User: The target is the bacterial plasmid maintenance system killer protein.

Target sequence: MIGGFRHKGLDEIHRTGKSRRIGAGHIRKCVRILQLLEAAEQPDDMNIAGFRLHGLQGNPKRWSVRVTGNYRITFGWLGENAWDVDLEDYH

Starting nanobody, numbered sequentially along the chain: QLQLVESGGGLVQAGGSMRLSCAASGTISGMMLGWHRQAPGKQRELVAKIYRKRTLYDDSVKGRFTISRDNTKNTVYLQMNSLKVEDTAVYYCAAWEISDDGDWYWGQGTQVTVSS

Predicted complex (target, then binder):
């Protein structure tokens, strides 16, 4: 389950299904990713076709899934919950 | 279309207890379920959520509120103990389909008023 967000726009989507902080073209994919992340019991449960799940270098460990274009949702993991869920722009 | 109907709200004294129920018009098994609340002049906020046997609570209610579900009755519950005046709000049941569409379903809400 998702325990917390870094990104305010993702937090708003998660609470309301809407956010003005996220471009309209990304909202549906963000909602879908957050719902599947909510259901996940471990990071590898996000290994879904089209998501391009991969681990990021660093400590603590983080993972990345693709939204659309250059945007990624990244997250950490502790116990059974995803933490520090963020929306990142890769140039 | 899944319909959600909340019940069990009303007036209660601070320190008291109340149980909210949310009846669904169809199966809730496999869905994420939650309770949200909206105080006057504030935005709707998450209170508690449950998926299968996993639960997560907002810090303001942790240890006082308990979410549970009965899939055979298609019902989700919120047991509220040690109520505070700041718990006064309209409480909404929510259900999320874990699917490609990501559909959200909301109840009409039930008023909870905690008096000192």
């Amino acid at each position: 389950m998702i325990g917390g967000f870094r990104h305010k726009g993702l937090d708003e989507i998660h609470r309301t299904g809407k956010s003005r902080r996220i471009g309209a073209g990304h909202i549906r994919k963000c909602v879908r990713i957050l719902q599947l992340l909510e259901a996940a019991e471990q990071p590898d449960d996000m290994n879904i076709a089209g998501f391009r799940l991969h681990g990021l270098q660093g400590n603590p460990k983080r993972w990345s899934v693709r939204v659309t274009g250059n945007y990624r949702i990244t997250f950490g993991w502790l116990g059974e919950n995803a933490w520090d869920v963020d929306l990142e722009d890769y140039h | 279309q899944l319909q959600l109907v909340e019940s069990g709200g009303g007036l209660v004294q601070a320190g008291g207890s109340m149980r909210l129920s949310c009846a669904a018009s169809g199966t809730i098994s496999g869905m994420m379920l939650g309770w949200h609340r909206q105080a006057p002049g504030k935005q709707r906020e998450l209170v508690a959520k449950i998926y299968r046997k996993r639960t997560l609570y907002d810090d303001s209610v942790k240890g006082r509120f308990t979410i549970s579900r009965d899939n055979t009755k298609n019902t989700v519950y919120l047991q509220m103990n040690s109520l505070k005046v700041e718990d006064t709000a309209v409480y909404y049941c929510a259900a999320w389909e874990i699917s490609d569409d990501g559909d959200w379903y909301w109840g009409q809400g039930t008023q909870v008023t905690v008096s000192s």

Reply: All structures and binding outcomes here are computed predictions, not measurements.

User: The first trial is D103H, in CDR3 of a nanobody with no reliable starting pose. Is predicted binding less or more avid?

Reply: More avid, so this becomes the reference, the design that further mutations build on. His103 only grazes target Gln35, so its contacts don't explain the gain.

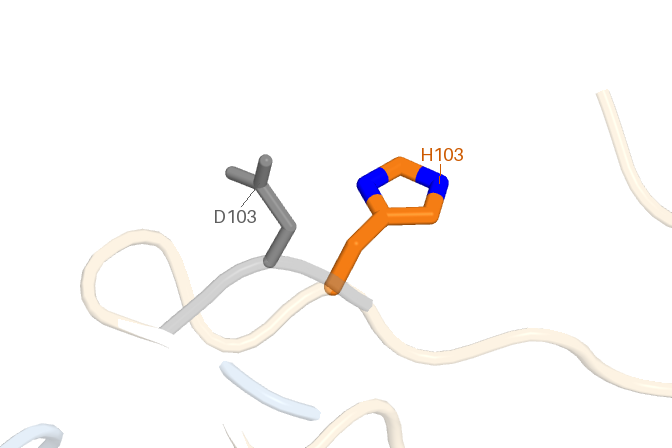
D103H, with the old side chain gray and the new orange; target residues, otherwise blue, are too distant to draw. The close-ups each come from a single predicted structure, whose polar contacts are dashed; some don't hold up in repeat predictions, and the text doesn't count them.

User: Binder Met32 touches target Met1 and Glu38, binder Tyr51 touches target Ala39, and binder Asp100 salt-bridges target Arg32. Does M32L/Y51T/D100L improve predicted binding?

Reply: No, it makes predicted binding much worse. No reliable pose remains, and with all three CDRs changed, no single mutation can be blamed.

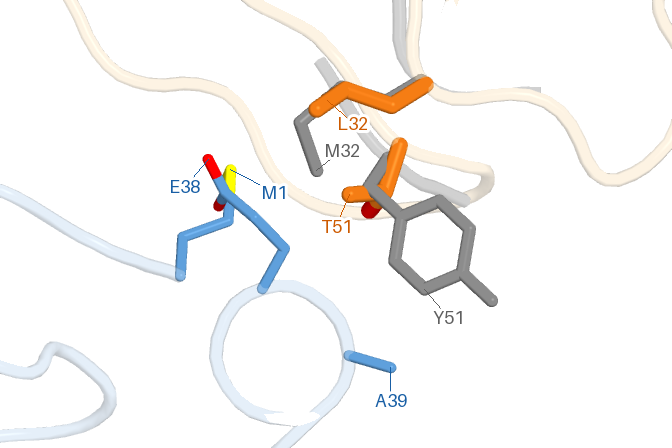
Y51T and M32L beside target Met1, Glu38 and Ala39.

User: Is M32H/D100W/W104Q worth pursuing? Besides Met32 and Asp100, it replaces CDR3's Trp104, which lies against target His14, Thr16 and Gly17.

Reply: No, it is predicted to bind far worse, with no convincing placement. Losing nonpolar packing at 32 and 104 may contribute.

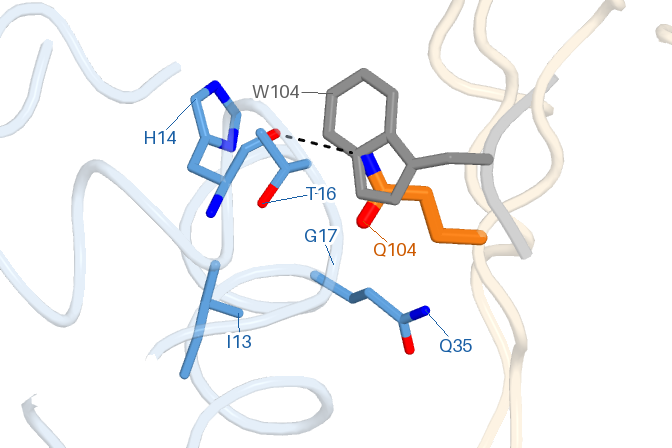
W104Q beside target His14, Thr16 and Gly17.

User: CDR2's Arg54 touches target Met1, Glu41 and Glu80 and hydrogen-bonds to the target backbone at Ala39 and Ala40. Any benefit from R54V?

Reply: None; it is a large predicted liability. The pose becomes uncertain, probably because valine's short, nonpolar side chain cannot supply those bonds.

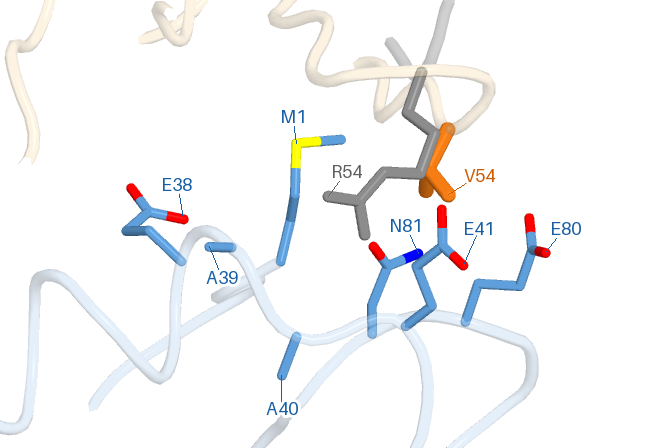
R54V beside target Ala39, Ala40 and Glu41.

User: CDR2's Leu56 rests on target Met1, Gly3 and Asn81, while CDR3's Asp101 has no consistent partner. Does L56F/D101N make a better binder?

Reply: Yes, by prediction, and it becomes the reference. Phe56 keeps those contacts and adds target Trp83, while binder Asn101 stays unengaged. Aromatic packing plausibly helps, though neither mutation is tried alone.

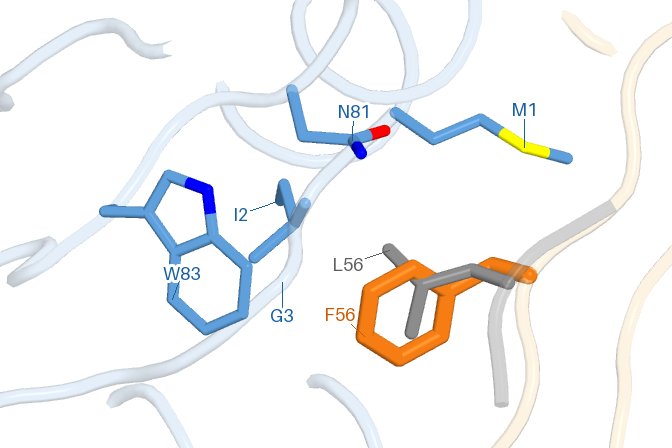
L56F beside target Gly3, Asn81 and Trp83.

User: CDR2's Lys49 touches the target's Met1, salt-bridges its Glu38 and hydrogen-bonds to its Ile2 backbone. Binder Asp100 still pairs with target Arg32. Is predicted binding worse or better with K49Y/D100Q?

Reply: Far worse, with no dependable pose. Neither neutral replacement can form a salt bridge, but the two losses need not matter equally.

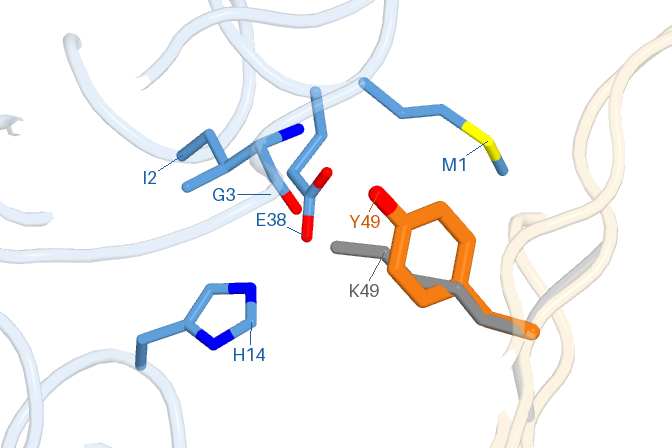
K49Y overlaid on the earlier pose, near target Met1, Ile2 and Glu38.

User: With M32F replacing the methionine against target Met1 and Glu38, is modelled binding less or more avid?

Reply: About equally avid, so the reference stays. Phe32 keeps target Glu38 and trades Met1 for Ala39, while binder Trp106 gains target Arg15 and Thr16. Position 32 apparently tolerates a larger hydrophobic group.

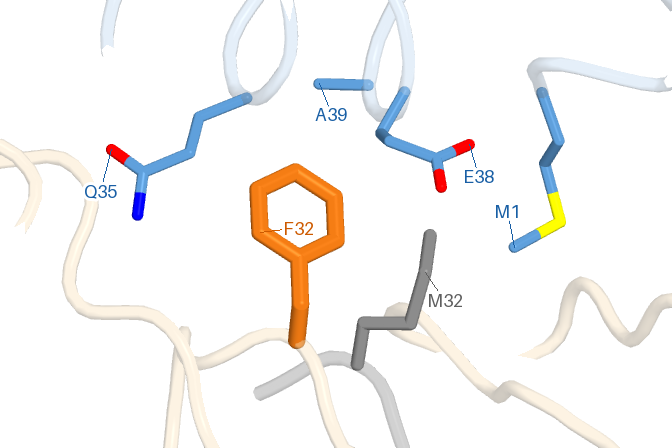
M32F beside target Met1, Glu38 and Ala39.

User: Binder Arg54 now contacts target Met1 and Glu41 and retains both backbone bonds. Does R54K help the nanobody stick?

Reply: No, predicted binding is worse. Lys54 keeps target Met1 and the Ala40 bond but loses Glu41 and the Ala39 bond. Its single amine seems a poor substitute for arginine's branched hydrogen-bond donor group.

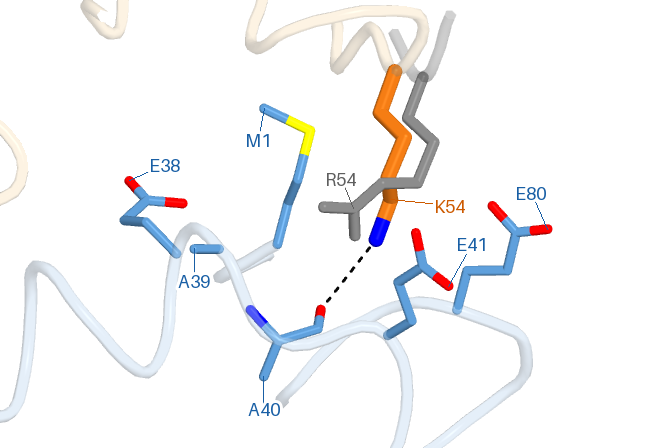
R54K beside target Met1, Ala39, Ala40 and Glu41.

User: In CDR3, Trp96 contacts target Gln35 and Glu38, Glu97 brushes target Gln35, and Trp104 meets target His14. Is W96F/E97R/W104Y worth pursuing?

Reply: Yes, it is predicted to bind better and becomes the reference. Phe96 and Arg97 keep their predecessors' contacts, while Tyr104 lies against target Ile13, Gly17, Val31 and Gln35. Binder Leu46, Ile98 and Trp106 gain target His14, Leu36 and Arg15, respectively. Binder Asp100 loses its salt bridge, which therefore looks dispensable. Broader packing may explain the gain, but the mutations' effects aren't separated.

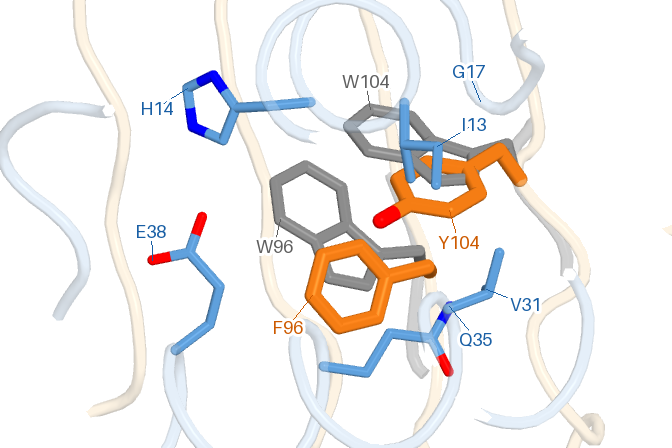
W104Y and W96F beside target Ile13, Val31, Gln35 and Glu38.

User: Binder Phe56 sits on target Gly3, Asn81 and Trp83, and the backbone of CDR3's Gly102 hydrogen-bonds to target Gln35. Any benefit from F56K/G102S?

Reply: None; it is a severe predicted liability, leaving no credible pose. Lysine may forfeit the aromatic packing, and serine may restrict the loop.

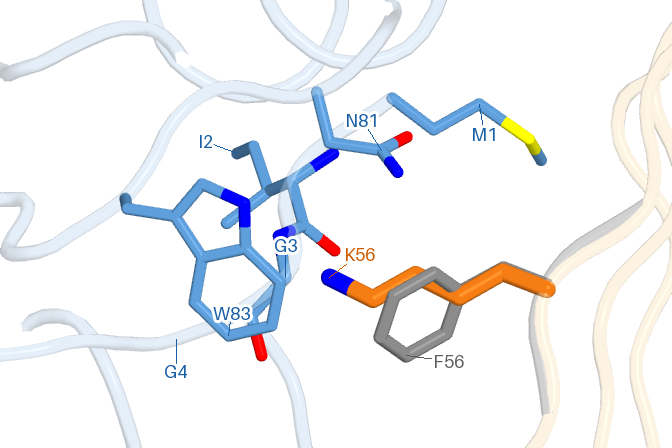
F56K overlaid on the earlier pose, near target Gly3, Asn81 and Trp83.

User: Binder Arg54 now also salt-bridges target Glu41, Ile98 touches target Leu36, and Tyr104 covers the patch around target Val31. Does R54Q/I98D/Y104Q make a better binder?

Reply: No, a far worse one by prediction. Its placement is unresolved, perhaps because it gives up a charge pair and nonpolar packing together.

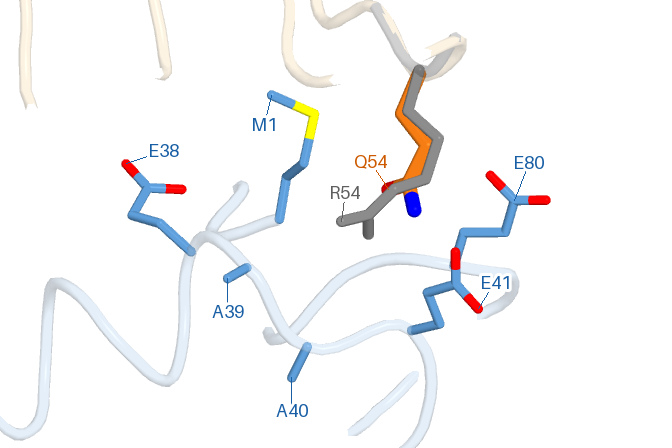
R54Q overlaid on the earlier pose, near target Ala39, Ala40 and Glu41.

User: On this reference, where binder Arg54 has that salt bridge and both backbone bonds, is predicted binding worse or better with R54K?

Reply: Far worse. Lys54 still touches target Met1 and Glu41 but makes none of those bonds, suggesting that positive charge alone is insufficient.

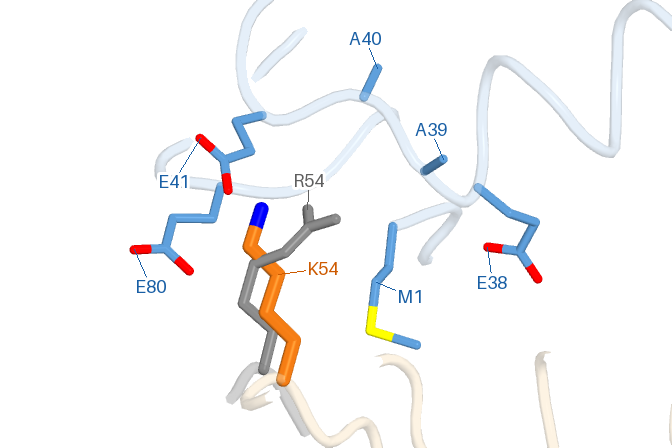
R54K beside target Met1, Ala39, Ala40 and Glu41.

User: R54T replaces the same arginine, bonded to target Ala39, Ala40 and Glu41. Is computed binding less or more avid?

Reply: Much less avid, with no settled pose. Threonine can hydrogen-bond but is uncharged and probably too short to reach.

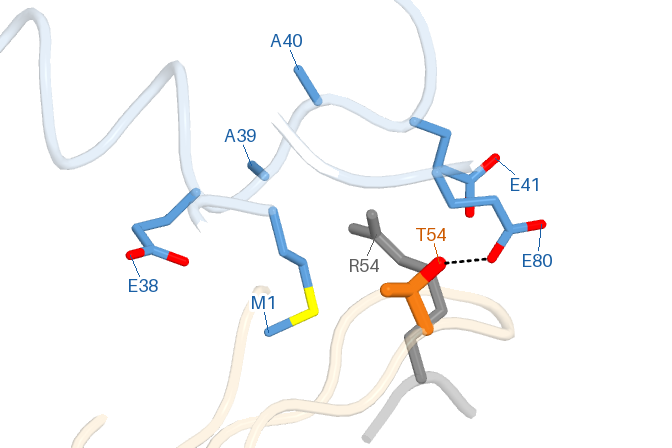
R54T beside target Ala39, Ala40 and Glu41.

User: F56H/Y104F alters the binder rings lying against target Trp83 and Val31, respectively. Does it stick better?

Reply: No, predicted binding falls sharply, and no trustworthy pose emerges. Histidine may be too polar, or tyrosine's hydroxyl may matter, though the contacts show no bond for it.

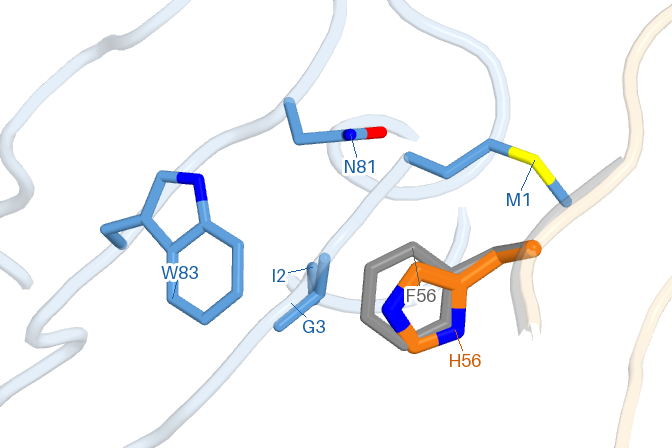
F56H overlaid on the earlier pose, near target Gly3, Asn81 and Trp83.

User: Binder Lys49 bonds to target Ile2, Glu38 and now His14; Tyr51 touches target Ala39, and Phe96 target Gln35 and Glu38. Is K49E/Y51W/F96W worth pursuing?

Reply: No, it is expected to bind far worse and lacks a clear pose. Earlier references accommodate Trp96, so repulsion between binder Glu49 and target Glu38, or crowding at 51, seems likelier.

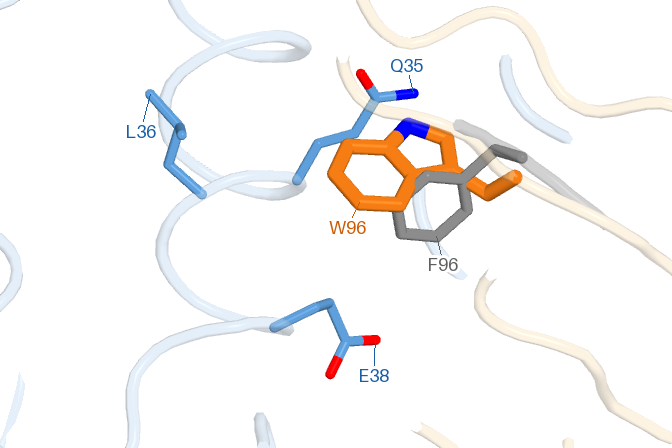
F96W overlaid on the earlier pose, near target Gln35, Leu36 and Glu38.

User: Binder Arg54 holds target Ala39 through Glu41, Phe96 rests on target Gln35 and Glu38, and Arg97 skims that Gln35. Any benefit from R54Q/F96L/R97K?

Reply: None; it is a major predicted liability. The pose shifts: Gln54 touches target Met1 and Glu41 without arginine's bonds, and Leu96 and Lys97 only graze target Gln35. Binder Tyr104 gains target Arg15, but contacts with target His14 and Leu36 are lost. Missing bonds and reduced packing could both contribute.

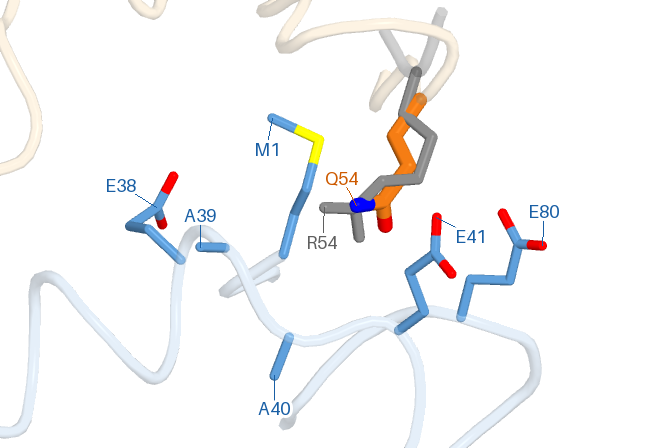
R54Q beside target Met1, Ala39, Ala40 and Glu41.

User: R54K/I98L changes that same arginine and the isoleucine against target Leu36. Is predicted binding worse or better?

Reply: Far worse. Leu98 still meets target Leu36, while Lys54 leaves arginine's partners for a salt bridge with target Glu80. R54K alone is similarly damaging, making it the likely cause.

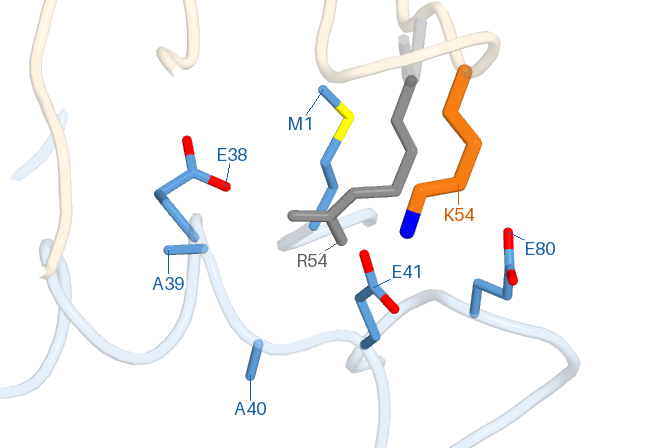
R54K beside target Ala39, Glu41 and Glu80.

User: Which design is best overall?

Reply: The one carrying L56F/W96F/E97R/D101N/D103H/W104Y. It is predicted to bind far better than the start, with moderate confidence in the interface.

Final sequence: QLQLVESGGGLVQAGGSMRLSCAASGTISGMMLGWHRQAPGKQRELVAKIYRKRTFYDDSVKGRFTISRDNTKNTVYLQMNSLKVEDTAVYYCAAFRISDNGHYYWGQGTQVTVSS

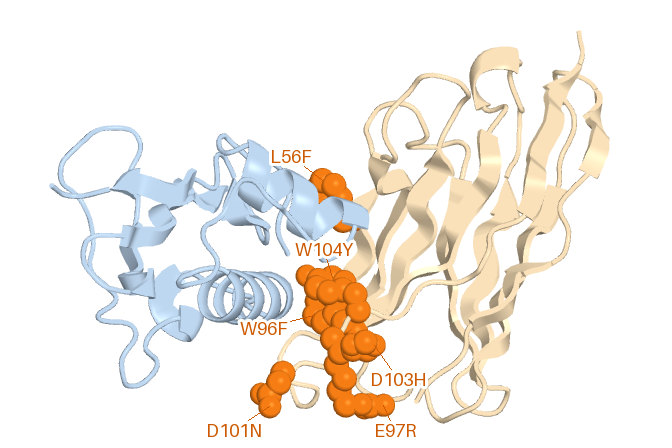
The final complex, with the target pale blue, the binder pale orange and side chains differing from the start as orange spheres.

User: What does this target want from a binder?

Reply: The predictions favor two long, positive side chains in CDR2. Arg54 bonds to the target's Ala39 and Ala40 backbone and to its Glu41, and even lysine substitutes poorly. Lys49 engages target Ile2, His14 and Glu38, though it is never mutated alone.

Around these, they favor aromatic and hydrophobic packing: binder Phe56 against target Trp83, Tyr51 against target Ala39, Phe96 against target Gln35 and Glu38, Ile98 against target Leu36, and Tyr104 against target Ile13 and Val31. Binder position 32 accepts methionine or phenylalanine. The binder's Gly102 backbone bonds to target Gln35, and framework His36, Leu46 and Trp106 cover target His14 through Thr16.

The predictions argue most clearly against replacing Arg54. From combined mutations only, they also disfavor removing the positive charge at 49 or putting small, polar or charged side chains at the packing positions.